Redesigning a nanobody against a glutathione S-transferase domain

The target is the N-terminal domain of a glutathione S-transferase from Gammaproteobacteria.

Target sequence: MADLNALSLYHKEHCPFCHKVRAVMTELKLDIPLVDMNANAEEWQRLQSEGGKGMVPCLRIDQGGETQWMYESDDIIEYLRDNFA

Starting nanobody, numbered sequentially along the chain: QVQLVESGGGLVQAGGSLRLACIASGRTRRLKIAAWFRQAPGKEREFVAAIELSEGSTYYGESVKGRFTISRDNAKNTVYLQMNRLKPEDTAVYFCAATEFYSRNLDSEKIYQFWGQGTQVTVSS

Backbone model:
């Protein structure tokens, strides 16, 4: 079972694909923390090194002591709808 | 939502080869990484190999590197483990695992969401 409290969204405010994900989060009333890449250089570096791509939006999942990453706005949206709708 | 079924296990003489298959069904589109783990009697489950399904990058445990090859056929939703030069210490139940997420710790069983029931491989001396 997916855990809402394990999630955070790496994003940029002006990114159209990030806006698509945030709009779905609002629609589903999901209170998922946002990590702004423009304000967090260290987190931008982490996304690139740990996730493997410096691309947003990216969903970060912290579960069982492991950090995991999901890229692509459409995949993220489908995941959110499948697990929290 | 995702089911994994292993096949291809059995009894084989030392020095022989086996090919395991893991067939995924259900909602498989978002799967990103598949892996094989194994567990010998009385031992902890051990990482064997992993493959990134989109790009085909492969990763191996030290004990099997050079002898085992992981591959995939995305059209058939199937992942394979070709096991060559088998040794008695390769005797174990082999499990297929998969996940929808990327992680740098591909050898950690904790990152895998879906698991098969396992298939027995027995290597006789």
């Amino acid at each position: 079972m997916a855990d809402l409290n394990a999630l955070s969204l790496y994003h940029k405010e002006h990114c159209p694909f990030c806006h698509k994900v945030r709009a779905v989060m609002t629609e589903l009333k999901l209170d998922i923390p946002l990590v702004d890449m423009n304000a967090n250089a260290e987190e931008w570096q982490r996304l690139q090194s740990e996730g493997g791509k410096g691309m947003v939006p990216c969903l970060r999942i912290d579960q069982g002591g492991e950090t995991q990453w999901m890229y692509e706005s459409d995949d993220i949206i489908e995941y959110l709808r499948d697990n929290f709708a | 939502q995702v089911q994994l079924v292993e096949s291809g296990g059995g009894l084989v003489q030392a020095g022989g080869s086996l090919r395991l298959a893991c067939i995924a069904s259900g909602r498989t589109r978002r799967l990103k990484i598949a892996a094989w783990f194994r567990q010998a009697p009385g031992k902890e489950r051990e990482f064997v190999a992993a493959i990134e399904l989109s790009e085909g990058s492969t990763y191996y445990g030290e004990s099997v590197k050079g002898r085992f090859t992981i591959s995939r056929d995305n059209a058939k939703n199937t992942v394979y483990l070709q096991m060559n030069r088998l040794k008695p210490e390769d005797t174990a139940v082999y499990f297929c695992a998969a996940t929808e997420f990327y992680s740098r710790n591909l050898d950690s069983e904790k990152i895998y969401q879906f698991w098969g029931q396992g298939t027995q491989v027995t290597v006789s001396s």

All structures and binding effects here come from computation, not from measurement.

The first variant makes the mutation Y112→W in the nanobody's third binding loop, CDR3, and computed binding goes up. Neither tyrosine nor the larger tryptophan keeps a steady contact with the target, so the interface offers no direct explanation. The bigger ring may support the loop's shape. This variant becomes the baseline, the design that further mutations are built on and compared with.

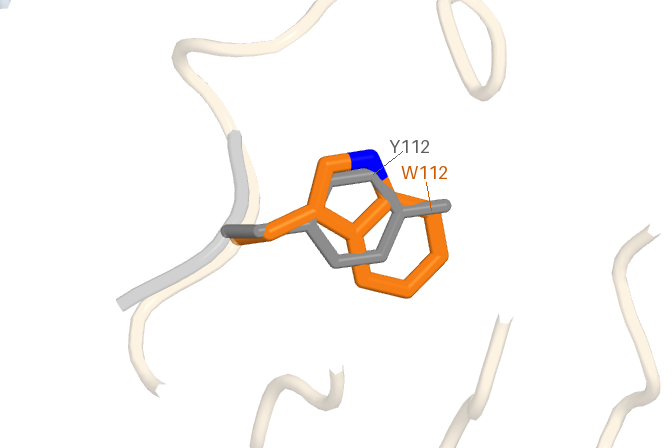
Y112→W, with the old side chain in gray and the new in orange; target residues, blue in close-ups, are too distant to appear here. These views use one predicted model apiece and draw its polar contacts as dashes; the description keeps to bonds found in a majority of the models.

Combining R27→T in CDR1 with F101→V, Y102→N and S108→G in CDR3 gives a large predicted loss. In the baseline, R27 forms a salt bridge with target D82, and F101 nestles against target I61, Q68, M70 and Y79. The nanobody's Y102 pairs its backbone with target W69 and rests on target Y71, while S108 hydrogen-bonds to target E66. The variant cannot be placed reliably on the target, so its contacts are unknown. Shrinking four contacting side chains plausibly removes too much at once.

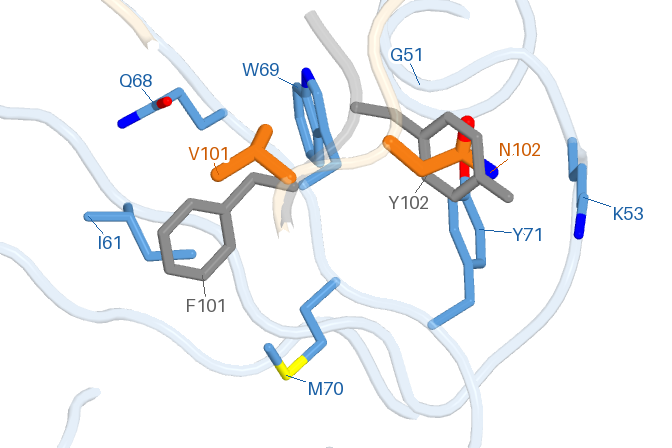
F101→V and Y102→N laid onto the baseline's pose, with target G51, K53, I61, Q68, W69, M70 and Y71.

With K110→I in CDR3, computed binding stays about level. Lysine hydrogen-bonds to the backbone of target G64 and lies against target E66. Isoleucine gives up the bond but touches both residues, and the nanobody's N105 and S108 also settle against target E66. The trade seems even, and the baseline keeps its lysine.

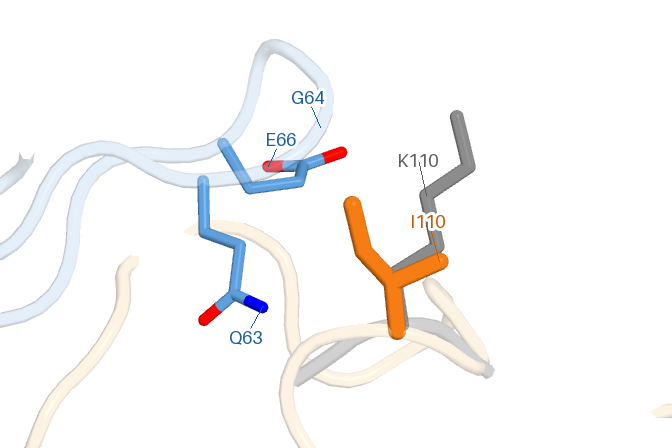
K110→I beside target Q63, G64 and E66.

Pairing Y102→L with K110→G is expected to hurt badly. Leucine preserves the backbone hydrogen bond to target W69 and the contact with target Y71. Glycine loses the lysine's hold on target G64 and E66, and only grazes target Q63 and Q68. Although F101 gains a contact with target W69, the missing aromatic ring, a floppier loop or both may outweigh it.

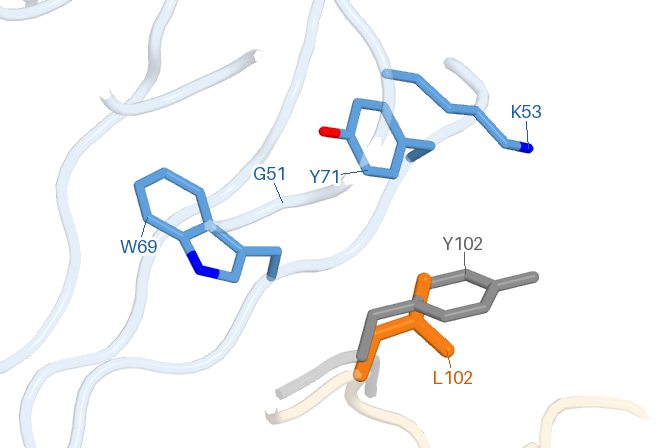
Y102→L among target G51, K53, W69 and Y71.

The CDR3 mutation R104→K makes little predicted difference. Arginine hydrogen-bonds to the backbone of target S49 and leans on target E50, whereas lysine retains only the second contact. Either places a positive charge near that glutamate, which may be all this position needs. The baseline is unchanged.

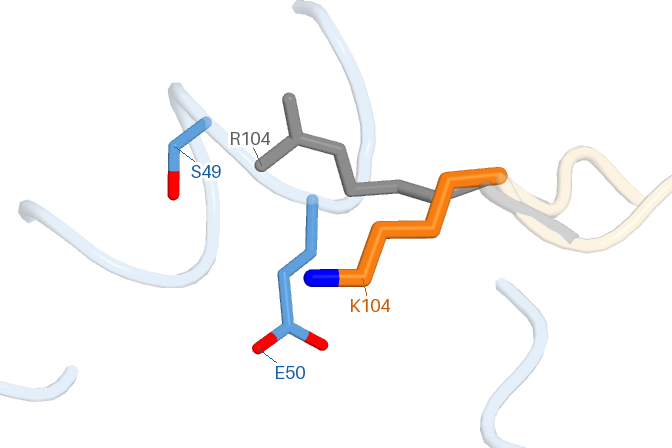
R104→K next to target S49 and E50.

When R30→G in CDR1 joins F101→W in CDR3, computed binding goes down sharply. The baseline's R30 lies against target D75 and E78 and forms salt bridges with target E78 and D82, which glycine cannot do. Tryptophan may also be too bulky for the largely hydrophobic patch that holds F101. No trustworthy bound arrangement emerges for this variant, so both explanations remain guesses.

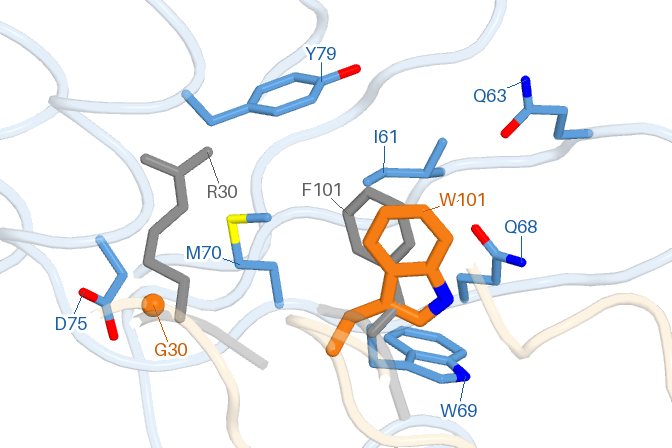
F101→W and R30→G with target I61, Q63, Q68, W69, M70, D75 and Y79.

Next, S54→R in CDR2 comes together with R104→K, for a predicted gain. Serine has no lasting contact, while arginine just reaches the target's acidic E72 and D75, and the neighboring nanobody residue E55 gains a salt bridge with target K53. K104 again lies against target E50 without bonding to target S49. Since R104→K alone was neutral, S54→R is the likely source of the gain, perhaps through charge attraction. Both mutations enter the baseline.

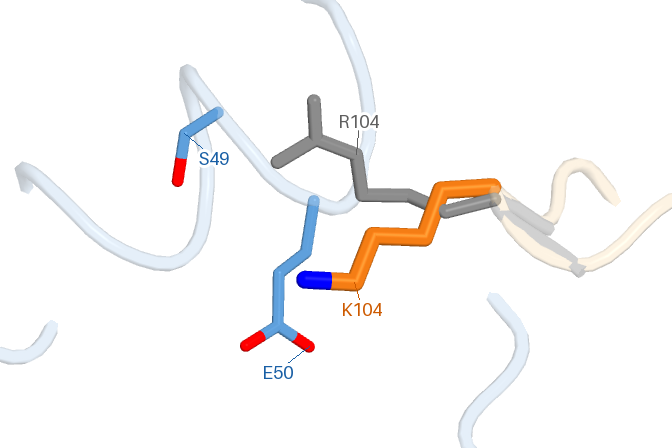
The R104→K mutation of this pair, with target S49 and E50.

A variant with E100→Q and S103→V, both in CDR3, shows a large predicted loss. Glutamate only brushes target M70 and Y79, and serine target T67 and Q68. Their replacements sit more firmly, glutamine on target M70 and valine on target Q68. Over in CDR1, however, R29 loses its salt bridge with target D75. Closer local packing may come at a cost elsewhere, though the two mutations cannot be separated here.

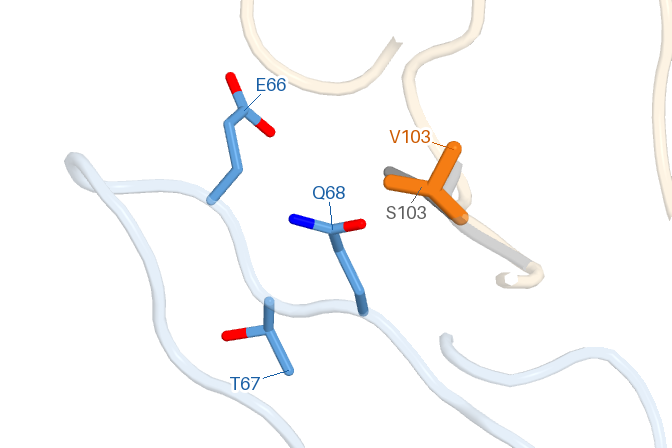
S103→V near target E66, T67 and Q68.

On its own, R29→L in CDR1 sends computed binding far down. Arginine forms salt bridges with target D75 and E78, and leucine finds no stable partner at all. This face of the target's helix is acidic, so a hydrophobic side chain is probably a poor substitute for a long, positive one.

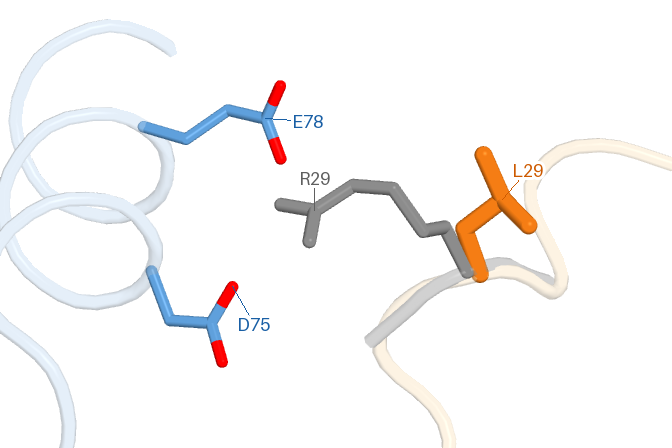
R29→L facing target D75 and E78.

K110→I is tried on the current baseline, and predicted binding hardly moves. As before, the hydrogen bond to the backbone of target G64 gives way to packing against target G64 and E66. The lysine's charge appears dispensable, but the mutation is not adopted here.

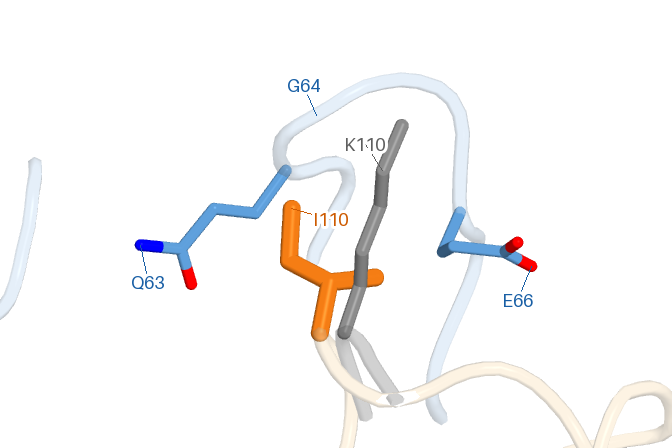
K110→I with target Q63, G64 and E66 alongside.

D107→A, in CDR3, is expected neither to help nor to hurt. Neither aspartate nor alanine consistently touches the target, which fits a position where the negative charge contributes little. The baseline stays as it is.

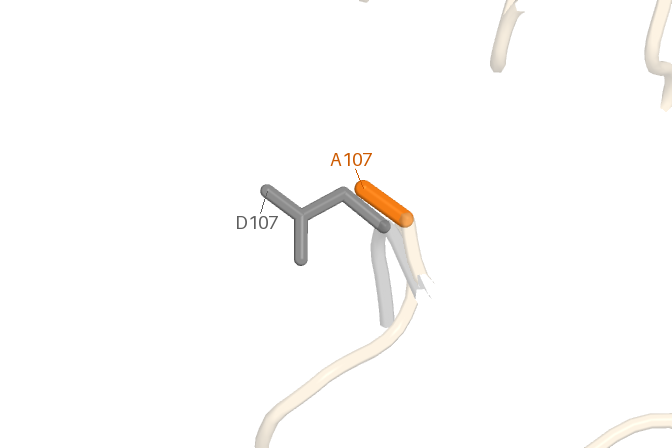
D107→A, with no target residue near enough to draw.

Reversing a charge with E100→K brings a large predicted loss. Lysine skims target M70, much as glutamate skims target M70 and Y79, so the main changes lie elsewhere. The nanobody's R29 loses its salt bridge with target D75, R30 trades its bridge to target D82 for one to target D75, and I111 gains a backbone hydrogen bond with target Q68. Both replacements of E100 so far coincide with altered CDR1 salt bridges, suggesting that the glutamate helps organize those arginines.

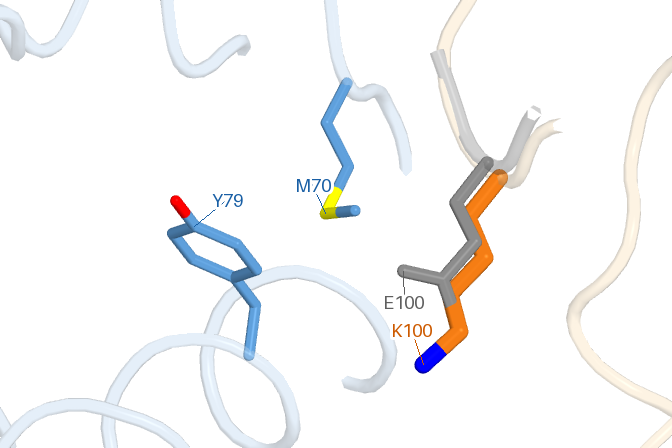
E100→K beside target M70 and Y79.

The CDR3 mutations Y102→T, S108→Y, K110→S and I111→L together make computed binding go down steeply. Threonine keeps the backbone pairing with target W69 and adds a hydrogen bond to the backbone of target G51, but loses the contact with target Y71. Y108 touches target E66 without serine's hydrogen bond. S110 and L111 both let go of that glutamate, the first faintly touching target Q68 and the second still resting on it. A new bond from S103 to the backbone of target T67 apparently cannot make up for these losses.

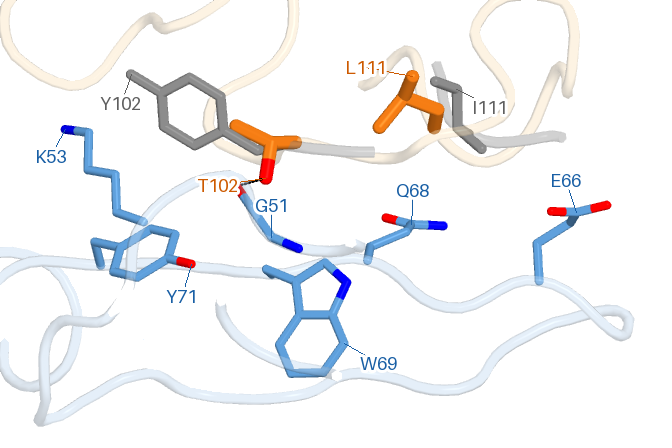
Y102→T and I111→L with target G51, K53, E66, Q68, W69 and Y71.

The reversion W112→Y is expected to hurt. Neither residue holds the target directly, yet contacts shift around the interface. The nanobody's E55 loses its salt bridge with target K53, Y102 moves from target Y71 to target G51, and K104 leaves target E50, although R27 and R30 gain some packing. This supports an indirect, structural role for tryptophan, which stays.

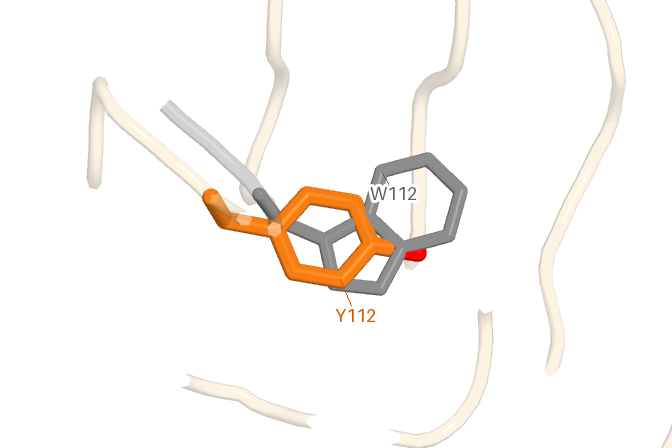
W112→Y, with no target residue within drawing range.

Another variant spans all three loops, with K32→R in CDR1, S57→N in CDR2, and D107→A and K110→I in CDR3. Computed binding goes up. Arginine maintains the lysine's salt bridge with target D75, while positions 57 and 107 have no steady contact before or after. I110 again exchanges a hydrogen bond for packing at target G64, and S108 draws against target E66. D107→A and K110→I were each neutral alone, which points to K32→R, S57→N or a combined effect, but the contacts do not tell which. All four are carried forward.

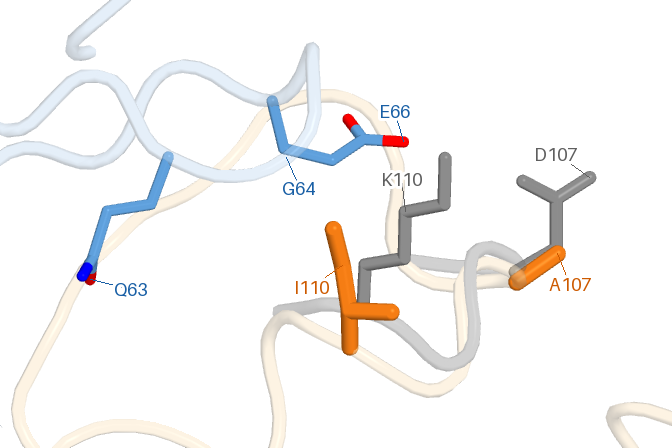
K110→I and D107→A, with target Q63, G64 and E66.

Changing adjacent aromatics with F101→Y and Y102→N produces a large predicted loss. Y101 still meets target I61, Q68 and M70, but no longer target Y79. N102 keeps the backbone pairing with target W69 and bonds to the backbone of target G51, while giving up the tyrosine's contact with target Y71 and its hydrogen bond to target K53. The nanobody's K104 also loses a bond it makes in this baseline to the backbone of target S49. A hydroxyl added to a hydrophobic patch and a ring removed next door could each contribute.

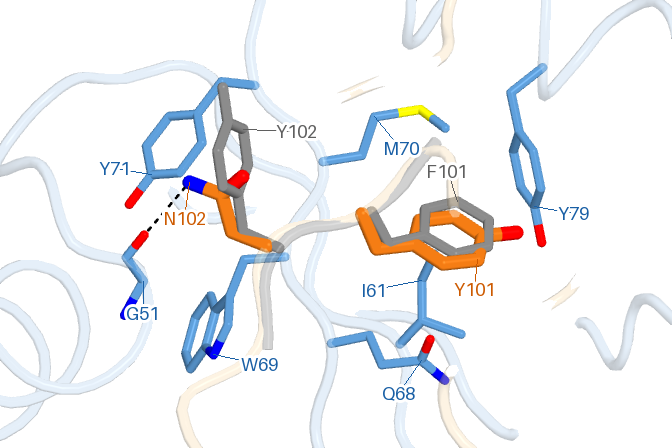
F101→Y and Y102→N among target G51, I61, Q68, W69, M70, Y71 and Y79.

After S108→N in CDR3, computed binding goes down. Both side chains touch and hydrogen-bond to target E66, and the variant even adds packing of F101 on target W69 and of Y102 on target K53. The contacts do not account for the loss, and serine stays.

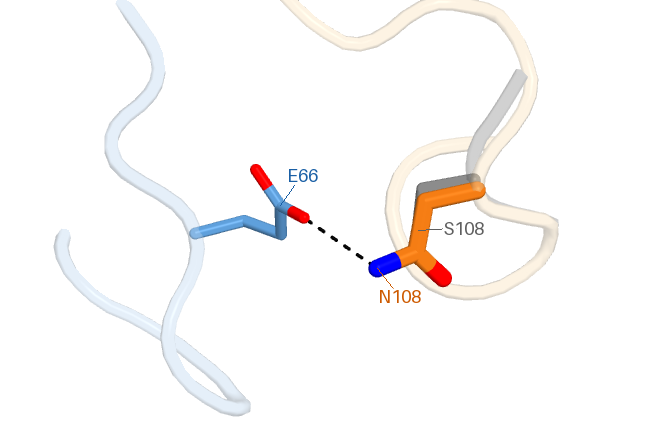
S108→N against target E66.

Making R27→K, R29→N and R30→N in CDR1 along with E100→L in CDR3 gives a predicted loss. K27 preserves the salt bridges with target E78 and D82, and L100 sits more closely on target M70 than glutamate does. However, N29 drops the bridge to target E78, and N30 replaces bridges to target E78 and D82 with a hydrogen bond to the former. Less positive charge facing the acidic helix is a plausible cause, though no mutation is isolated.

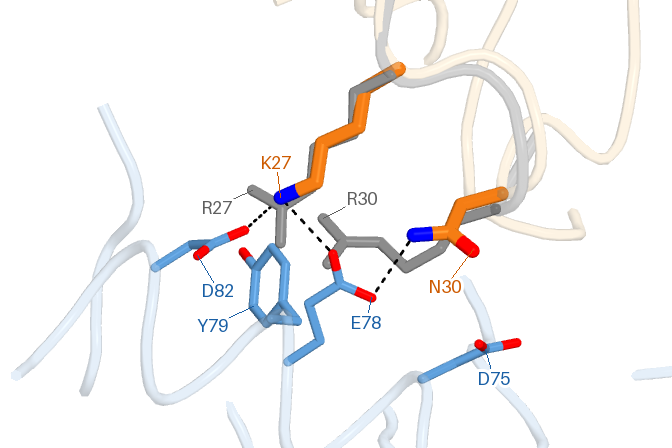
R30→N and R27→K opposite target D75, E78, Y79 and D82.

The best design overall is therefore the baseline carrying K32→R, S54→R, S57→N, R104→K, D107→A, K110→I and Y112→W. It shows a large predicted gain over the starting nanobody, and its interface is modelled with confidence.

Final sequence: QVQLVESGGGLVQAGGSLRLACIASGRTRRLRIAAWFRQAPGKEREFVAAIELREGNTYYGESVKGRFTISRDNAKNTVYLQMNRLKPEDTAVYFCAATEFYSKNLASEIIWQFWGQGTQVTVSS

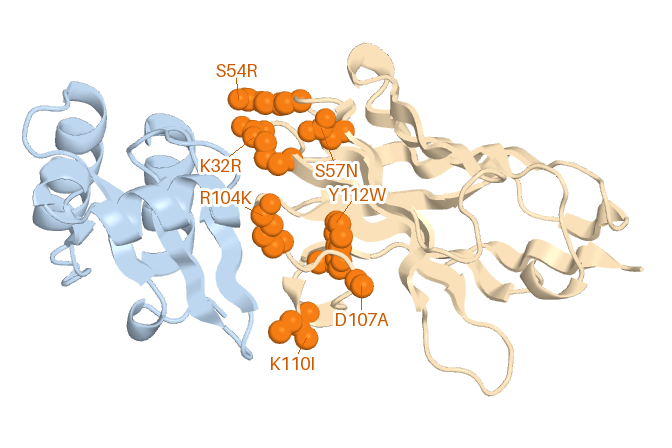
The final complex, with the target in pale blue, the nanobody in pale orange and the side chains that differ from the start as orange spheres.

Against this target, the predictions favor positive side chains facing the acidic helix that bears D75, E78 and D82. The nanobody's R27, R29, R30 and R32 supply the salt bridges, with the clearest single-mutation evidence at position 29. An arginine at position 54 appears to help from the edge, alongside the bridge from E55 to target K53.

Along the target's strands, the predictions favor phenylalanine at nanobody position 101, against target I61, Q68, M70 and Y79, and tyrosine at 102, pairing backbones with target W69 and resting on target Y71. Every variant that changes either fares much worse, though always with other mutations present. The nanobody's N105, S108, I110 and I111 surround target E66, with a small hydrogen-bonding serine preferred at 108. Position 104 accepts lysine or arginine, and position 110 lysine or isoleucine.

The changes predicted to be worth avoiding are stripping charge from CDR1, replacing the aromatic pair and loosening the contacts around target E66. The predictions also favor keeping the nanobody's E100 and W112, even though they make little or no contact with the target.